A nanobody against an excisionase family DNA binding protein

The target was an excisionase family DNA binding protein from Pseudonocardiaceae, or possibly one domain of it.

Target sequence: MSLEVLNNSIRDDRVEPEDEPCRTDLPRPIVLTVKEACQVLRISRWTLYDLIRARAIETITIGRSRRIPVSSVSKYIERRLAEDLQ

Starting nanobody, with residues numbered sequentially along the chain: QVQLVESGGGLVQAEGSLRLSCLVSGDTPNVLALGWYRQAPGKQREFVARIVLGITISYADSVRGRFTISKDNSKKTLYLQMGSLQPEDTAVYYCRLYDGGSYWGQGTQVTVSS

Here is the predicted structure of the unmutated complex.
């Protein structure tokens, strides 16, 4: 799932003027829900939990909820890019 | 089918600048990463810069501070702004699209003269 798809899946709920987007931009999400991470990577929940258990993707807990930092997903993708190159 | 076409390479003096472009064509519903790699004669292809998930930007140490990767989604084009070019930057530069597998362009030659 590309940046374009991720942006479509996570909505900015603020009303913004069309000609001033930089002033009213909300921070992009830095953590993902389990569902969002599965959508981004196009994998099943079972596959995601296999990756988490294998420590291929690190997660954090916020409250009682598991969240997957975008940095963890990016690190996983970077490792796959390096492996595919070699 | 996805196709990548690099352009903007050429001959430039040391300390000069170039901007490379990579036009992405075809249906690209699941782009995970876009990036630039380079290969000098007799060397292995090496990473230069990438954008992961459209957000996370990374650079090789040898180009950090001199090169800037960016993209224009409306033009489906990935860019590499190269500044402070040195002879060791001479290489064929390749665009890479990663969606779980890799697509590569044909490359564009960059030659930096001293």
């Amino acid at each position: 799932m590309s940046l374009e798809v991720l942006n479509n899946s996570i909505r900015d709920d603020r009303v913004e003027p069309e000609d001033e987007p930089c002033r009213t931009d909300l921070p992009r999400p830095i953590v993902l829900t389990v569902k969002e991470a599965c959508q981004v990577l196009r994998i099943s929940r079972w596959t995601l939990y296999d990756l988490i258990r294998a420590r291929a993707i690190e997660t954090i807990t916020i409250g009682r909820s598991r969240r997957i930092p975008v940095s963890s997903v990016s690190k996983y993708i970077e490792r796959r890019l390096a492996e595919d190159l070699q | 089918q996805v196709q990548l076409v690099e352009s903007g390479g050429g001959l430039v003096q040391a300390e000069g600048s170039l901007r490379l472009s990579c036009l992405v064509s075809g249906d690209t519903p699941n782009v995970l990463a876009l990036g630039w790699y380079r290969q000098a004669p007799g060397k292995q292809r090496e990473f230069v810069a990438r954008i992961v998930l459209g957000i996370t930007i990374s650079y090789a140490d040898s180009v950090r501070g001199r090169f800037t990767i960016s993209k224009d989604n409306s033009k489906k084009t990935l860019y590499l702004q190269m500044g402070s070019l040195q002879p060791e930057d001479t290489a064929v530069y390749y665009c890479r699209l990663y969606d779980g597998g890799s697509y590569w362009g044909q490359g564009t030659q960059v030659t930096v003269s001293s």

All the structures and shifts in binding described here came from computation, not from experiment.

We began with I55D in the nanobody's CDR2, where isoleucine lay against R28 in a target loop. Computed binding went up. The aspartate formed a salt bridge with R28, and the binder shifted its position. A negative charge probably suited the arginine better than a hydrocarbon did. This variant became the best design so far.

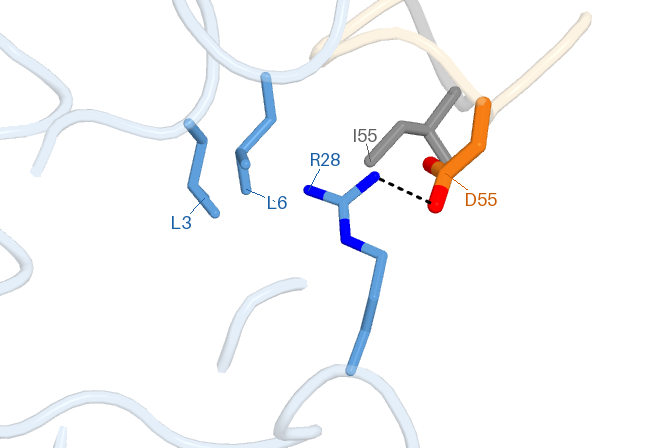
I55D beside target L3, L6 and R28, with the old side chain gray, the new one orange and target residues blue. Throughout, dashed lines are the polar contacts of just the one model drawn; the text goes by what most predictions agree on, which may be fewer bonds.

Y98W changed a CDR3 tyrosine that rested on the target's helical residues I77, R80 and L81. The modelled interaction got stronger. Tryptophan kept those contacts and added a hydrogen bond to target D84, while the backbone of binder G100 gained one to target R80. The indole likely helped by offering both a broad face and a hydrogen bond donor. The best design so far now carried I55D/Y98W.

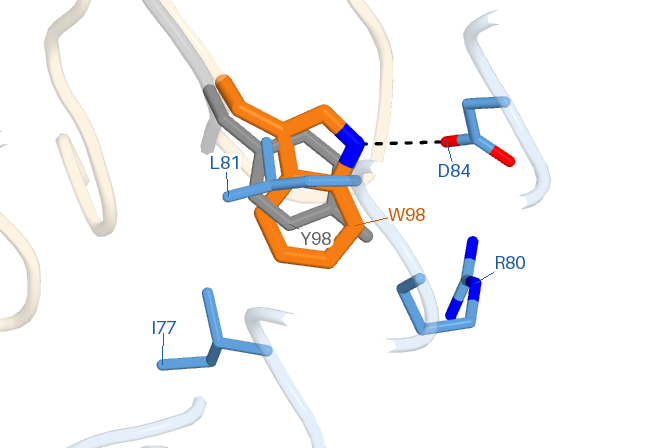
Y98W with target I77, R80, L81 and D84.

V52L lengthened a CDR2 valine that touched target S74 and I77. Computed binding went down sharply. Leucine reached target S74 and E78 instead, and both it and binder L32 were out of contact with I77. The extra bulk may have disturbed a snug hydrophobic fit, so valine stayed.

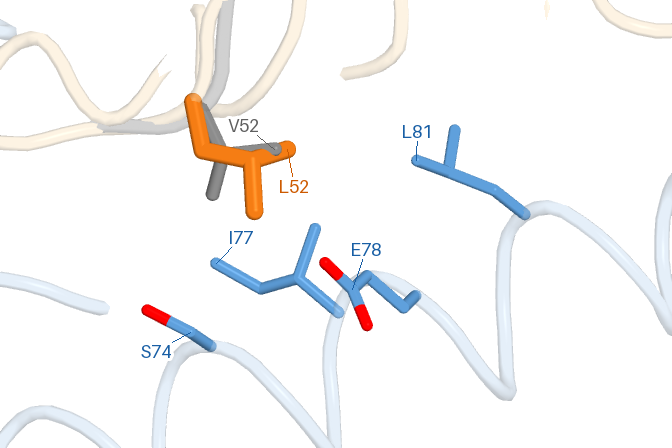
V52L near target S74, I77, E78 and L81, with the earlier binder overlaid on the new pose.

W98R replaced the tryptophan that covered target I77, R80 and L81 and bonded to D84. It was computed to be highly unfavorable, and the binder could not be placed reliably. Arginine might have paired with D84 in principle, but its flexible chain was probably a poor substitute for a flat ring.

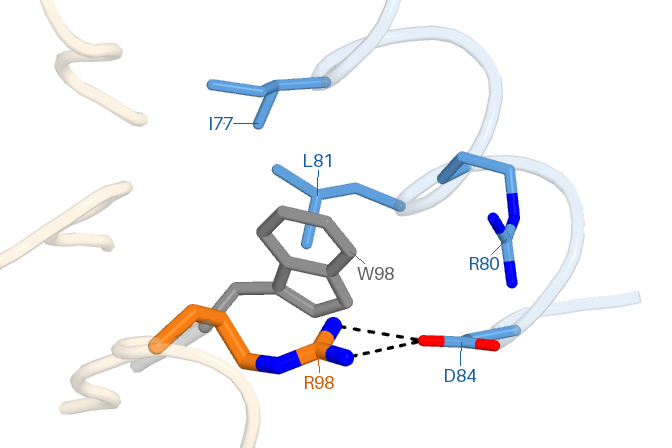
W98R with target I77, R80, L81 and D84.

D55I put isoleucine back in place of the aspartate paired with target R28, now with binder W98 present. The modelled interaction got weaker. The binder moved, and the salt bridge gave way to simple contact with R28. This agreed with the first comparison, and aspartate was retained.

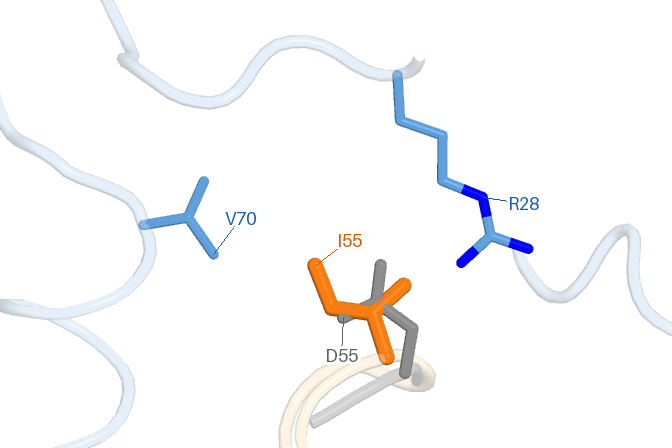
D55I near target R28 and V70, with the earlier binder overlaid on the new pose.

In CDR1, P29I replaced a proline whose backbone made a hydrogen bond to target R42. Computed binding was essentially unchanged. Isoleucine only grazed R42, suggesting that the lost bond had mattered little. The mutation was not kept.

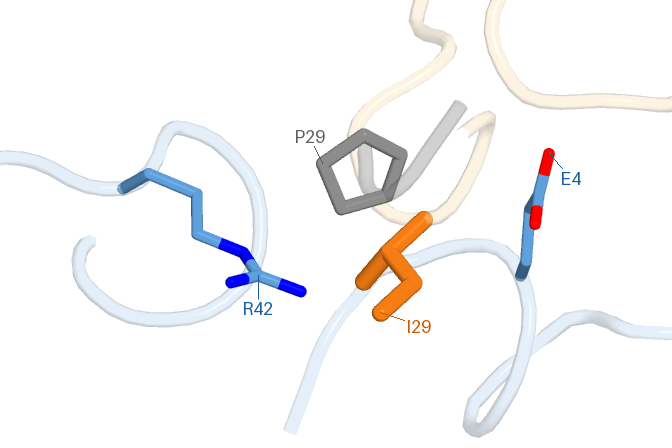
P29I near target E4 and R42, with the earlier binder overlaid on the new pose.

W98L exchanged the ring lying across target I77, R80 and L81 for a smaller hydrophobic group. The modelled interaction got much weaker, and no dependable binding arrangement emerged. Leucine could not bond to target D84 through its side chain and presumably covered too little of the helix.

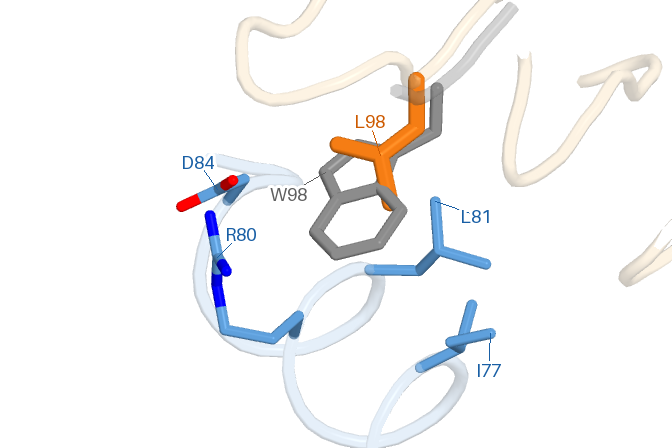
W98L with target I77, R80, L81 and D84.

W98I put isoleucine at that same site, where tryptophan had touched target I77, R80, L81 and D84. Computed binding went down steeply, again with the binder's placement uncertain. Tyrosine and tryptophan had both supported an interface, unlike arginine, leucine and isoleucine, which pointed to a need for an aromatic ring. W98 remained.

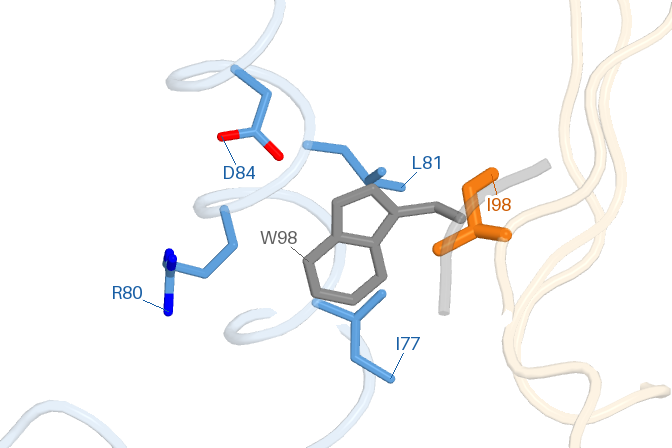
W98I with target I77, R80, L81 and D84.

R50Y/L53T changed two CDR2 residues: an arginine touching target E78 and a leucine nestled against target V73, S74 and I77. The pair was computed to be unfavorable. Tyrosine contacted target E78 and L81, while threonine only brushed V40 and I77. Binder S58 gained a hydrogen bond to E78, but binder L32 left I77 and binder G100 lost its bond to R80. Thinner packing at position 53 was a plausible cause, though the mutations could not be judged separately. Neither was kept.

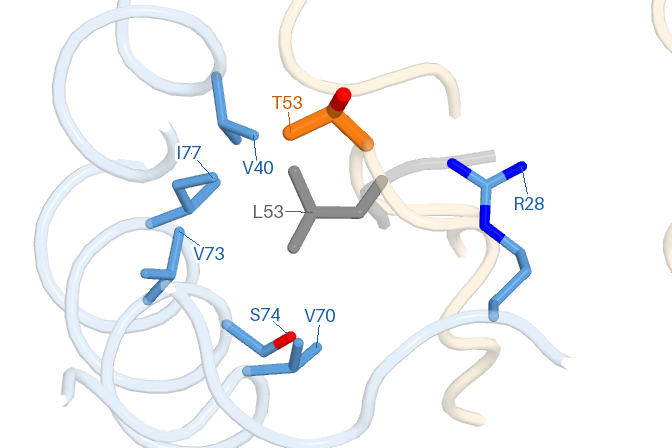
L53T, from R50Y/L53T, with target R28, V40, V70, V73, S74 and I77.

L53V shortened that leucine on its own, at its site against target V73, S74 and I77. Computed binding went far down. Valine touched only target V40, and the binder shifted. Binder T56 and S58 gained hydrogen bonds to target S74 and E78, but binder L32 and G100 again lost I77 and R80. The new polar contacts apparently could not replace leucine's fit.

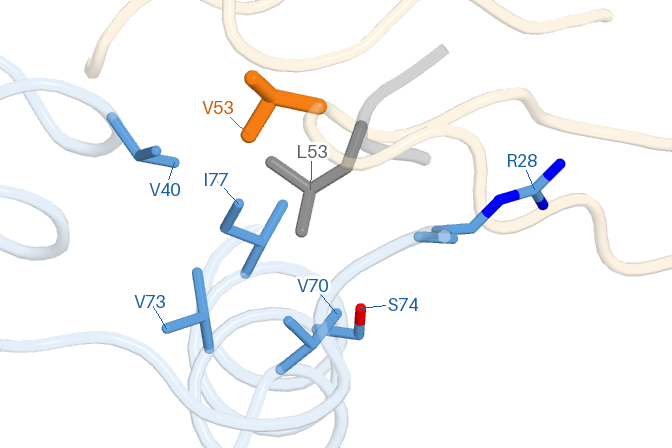
L53V with target R28, V40, V70, V73, S74 and I77.

S102G removed a CDR3 side chain that made only glancing contact with target D84. The modelled interaction got weaker. Glycine had no lasting contact with the target, and the backbone bond from binder G100 to target R80 disappeared. Added flexibility may have loosened the loop, so serine stayed.

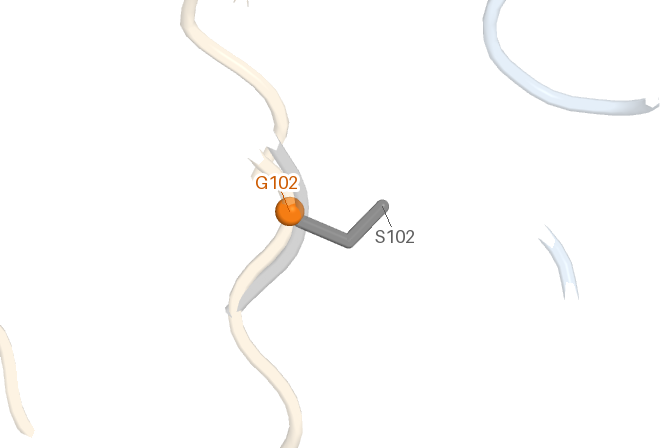
S102G, with the earlier binder overlaid on the new pose and no target residue near enough to draw.

L53I swapped the leucine against target V73, S74 and I77 for its isomer. This was computed to be strongly unfavorable. Isoleucine touched target V5, V40, V73 and I77 and made a backbone hydrogen bond to S74. The binder shifted, gaining the same T56 and S58 bonds as with valine and losing the G100 bond to target R80. These plentiful contacts did not explain the result, although leucine's particular shape may have mattered.

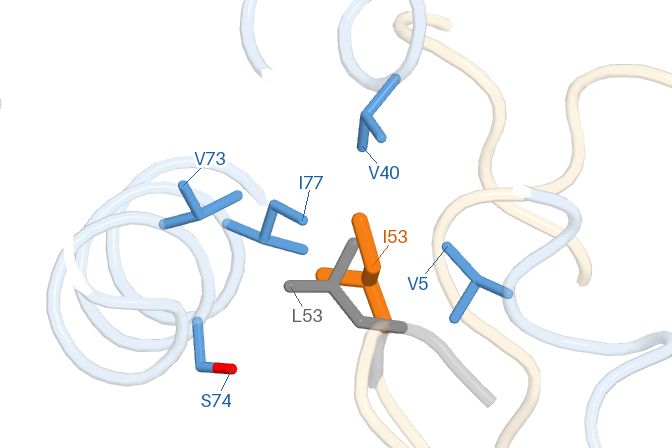
L53I near target V5, V40, V73, S74 and I77, with the earlier binder overlaid on the new pose.

N30Y enlarged a CDR1 asparagine lying against target R42. The modelled interaction stayed about as strong as before. Tyrosine touched target V40 and R42 and made a hydrogen bond to the V40 backbone. The added contacts brought no evident benefit, and asparagine was retained.

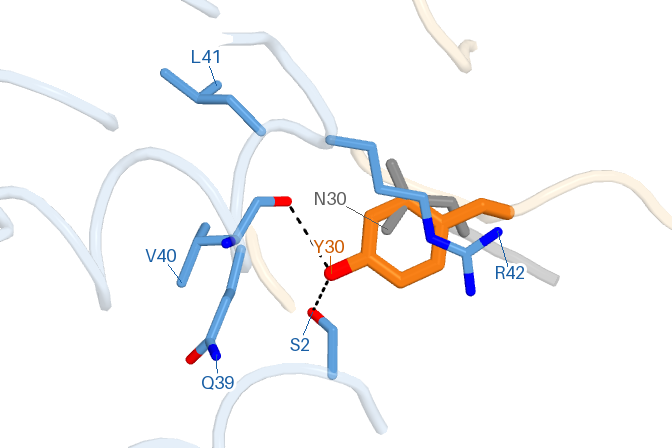
N30Y with target S2, Q39, V40, L41 and R42.

L53Q placed a polar amide where leucine met target V73, S74 and I77. Computed binding went down by a wide margin. Glutamine touched only target V40. Polarity probably suited this largely hydrophobic patch poorly, but the valine and isoleucine results suggested that shape counted too. Leucine stayed.

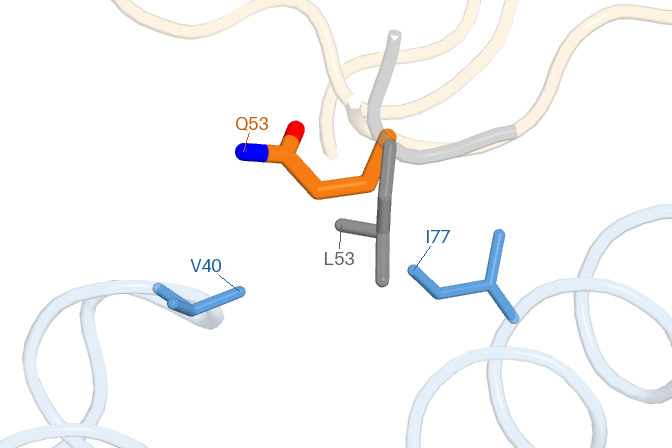
L53Q near target V40 and I77, with the earlier binder overlaid on the new pose.

G100K added a long, charged side chain to the CDR3 glycine whose backbone bonded to target R80. The mutation was computed to be roughly neutral. Lysine preserved that bond and added hydrogen bonds to the backbone of target L41 and R42, while binder L32 gained contact with L41. There seemed to be room here, though neighboring target arginines may have offset any gain. Lysine was not carried forward.

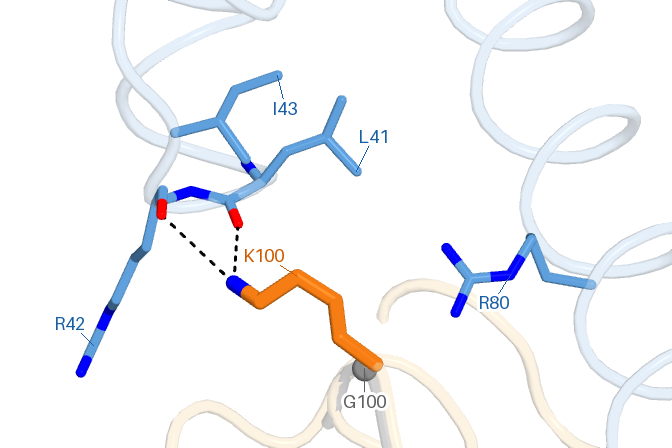
G100K with target L41, R42, I43 and R80.

D55W traded the salt bridge to target R28 for a large ring. Computed binding went down. Tryptophan lay against target R28, P29 and V70, and binder L53, T56 and S58 gained contacts, while binder L32 and G100 lost theirs with target I77 and R80. As with isoleucine, nonpolar contact seemed to be worth less here than the charge pair. D55 remained.

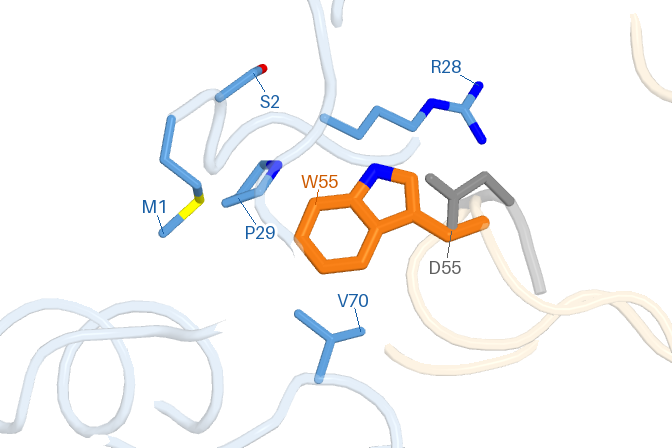
D55W near target R28, P29 and V70, with the earlier binder overlaid on the new pose.

S58Y enlarged a CDR2 serine that just reached target E78. The modelled interaction got far weaker, and the mutation was dropped. Tyrosine leaned on E78 with no other contacts changing, which left the size of the loss unexplained. Crowding was one possibility.

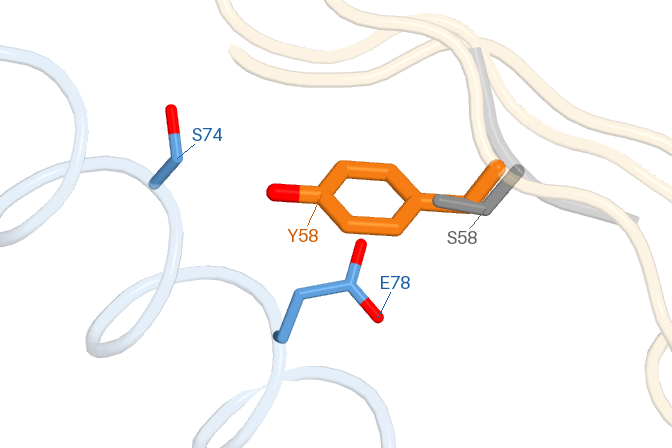
S58Y with target S74 and E78.

T56I/G100W combined a mutation at a CDR2 threonine lightly touching target S74 with one at the glycine bonded to target R80. Together they were computed to be favorable. Isoleucine only skimmed target R28, V70 and S74, whereas tryptophan settled against L41, I43, Y76 and R80 and bonded to the L41 backbone. The binder shifted: its D99 formed a salt bridge with target R42, its N30 exchanged packing for a backbone bond to R42, and its L32 reached target L41. Covering a hydrophobic patch with tryptophan was a plausible reason for the gain, but neither mutation was tested alone. Both joined the best design so far.

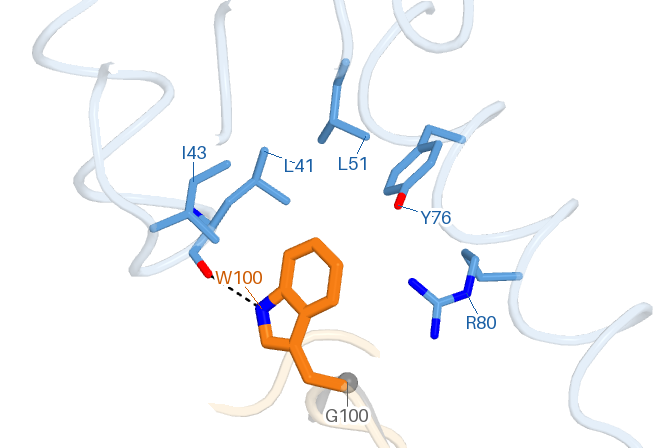
G100W, from T56I/G100W, with target L41, I43, L51, Y76 and R80.

L53Q/D99T replaced both the leucine against target V73, S74 and I77 and the CDR3 aspartate paired with target R42. Computed binding went down drastically, and the model found no trustworthy placement for the binder. L53Q had already been very unfavorable alone, so the cost of removing the D99 charge could not be isolated. Neither mutation was kept.

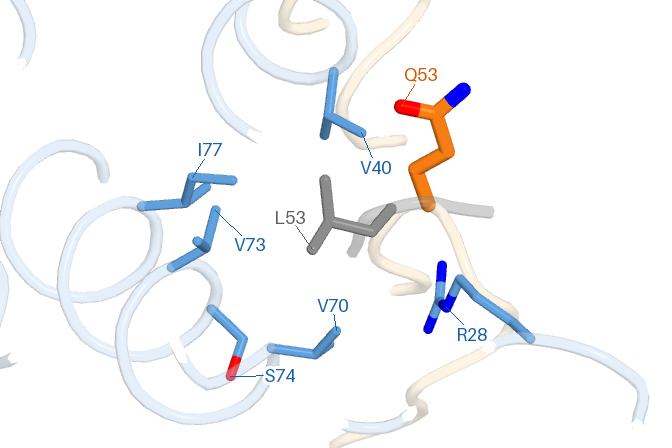
L53Q, from L53Q/D99T, with target R28, V40, V70, V73, S74 and I77, the variant overlaid on the earlier design's pose.

The best design overall carried I55D/T56I/Y98W/G100W. Its modelled interaction was much stronger than that of the starting nanobody, and its interface was predicted with confidence.

Final sequence: QVQLVESGGGLVQAEGSLRLSCLVSGDTPNVLALGWYRQAPGKQREFVARIVLGDIISYADSVRGRFTISKDNSKKTLYLQMGSLQPEDTAVYYCRLWDWGSYWGQGTQVTVSS

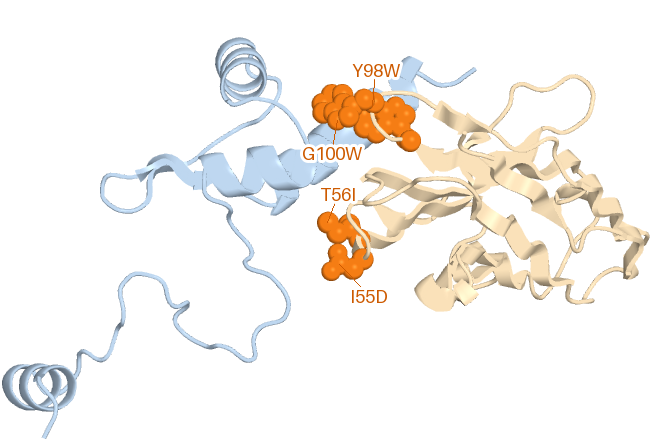
The final complex, with the target pale blue, the binder pale orange and side chains that differ from the start as orange spheres.

What did this target want from a binder? The predictions favored close hydrophobic coverage of its helical surface from V73 to L81. That meant an aromatic ring at binder position 98, preferably tryptophan with its bond to target D84, along with leucine at 53 and compact valine at 52. Binder L32, A33 and R96 also met this surface, and framework Y37 and W104 touched target L85, though none of those was varied.

Around that core, the predictions favored aspartate at binder position 55, facing target R28. They also favored tryptophan at 100, against target L41, I43, Y76 and R80, with the caveat that it was tested only alongside I56. Salt bridges from binder D99 to target R42 and from binder R50 to target E78 were present in the final model, but their separate value was not established.

The predictions argued against nonaromatic residues at binder position 98, even conservative replacements at 53, leucine at 52, tyrosine at 58, hydrophobic residues at 55 and glycine at 102. The mutations tried at 29 and 30 made little difference. Extra contacts alone were a poor guide, and the predictions favored side chains that matched the target's shape and charge while leaving the packing around its I77 intact.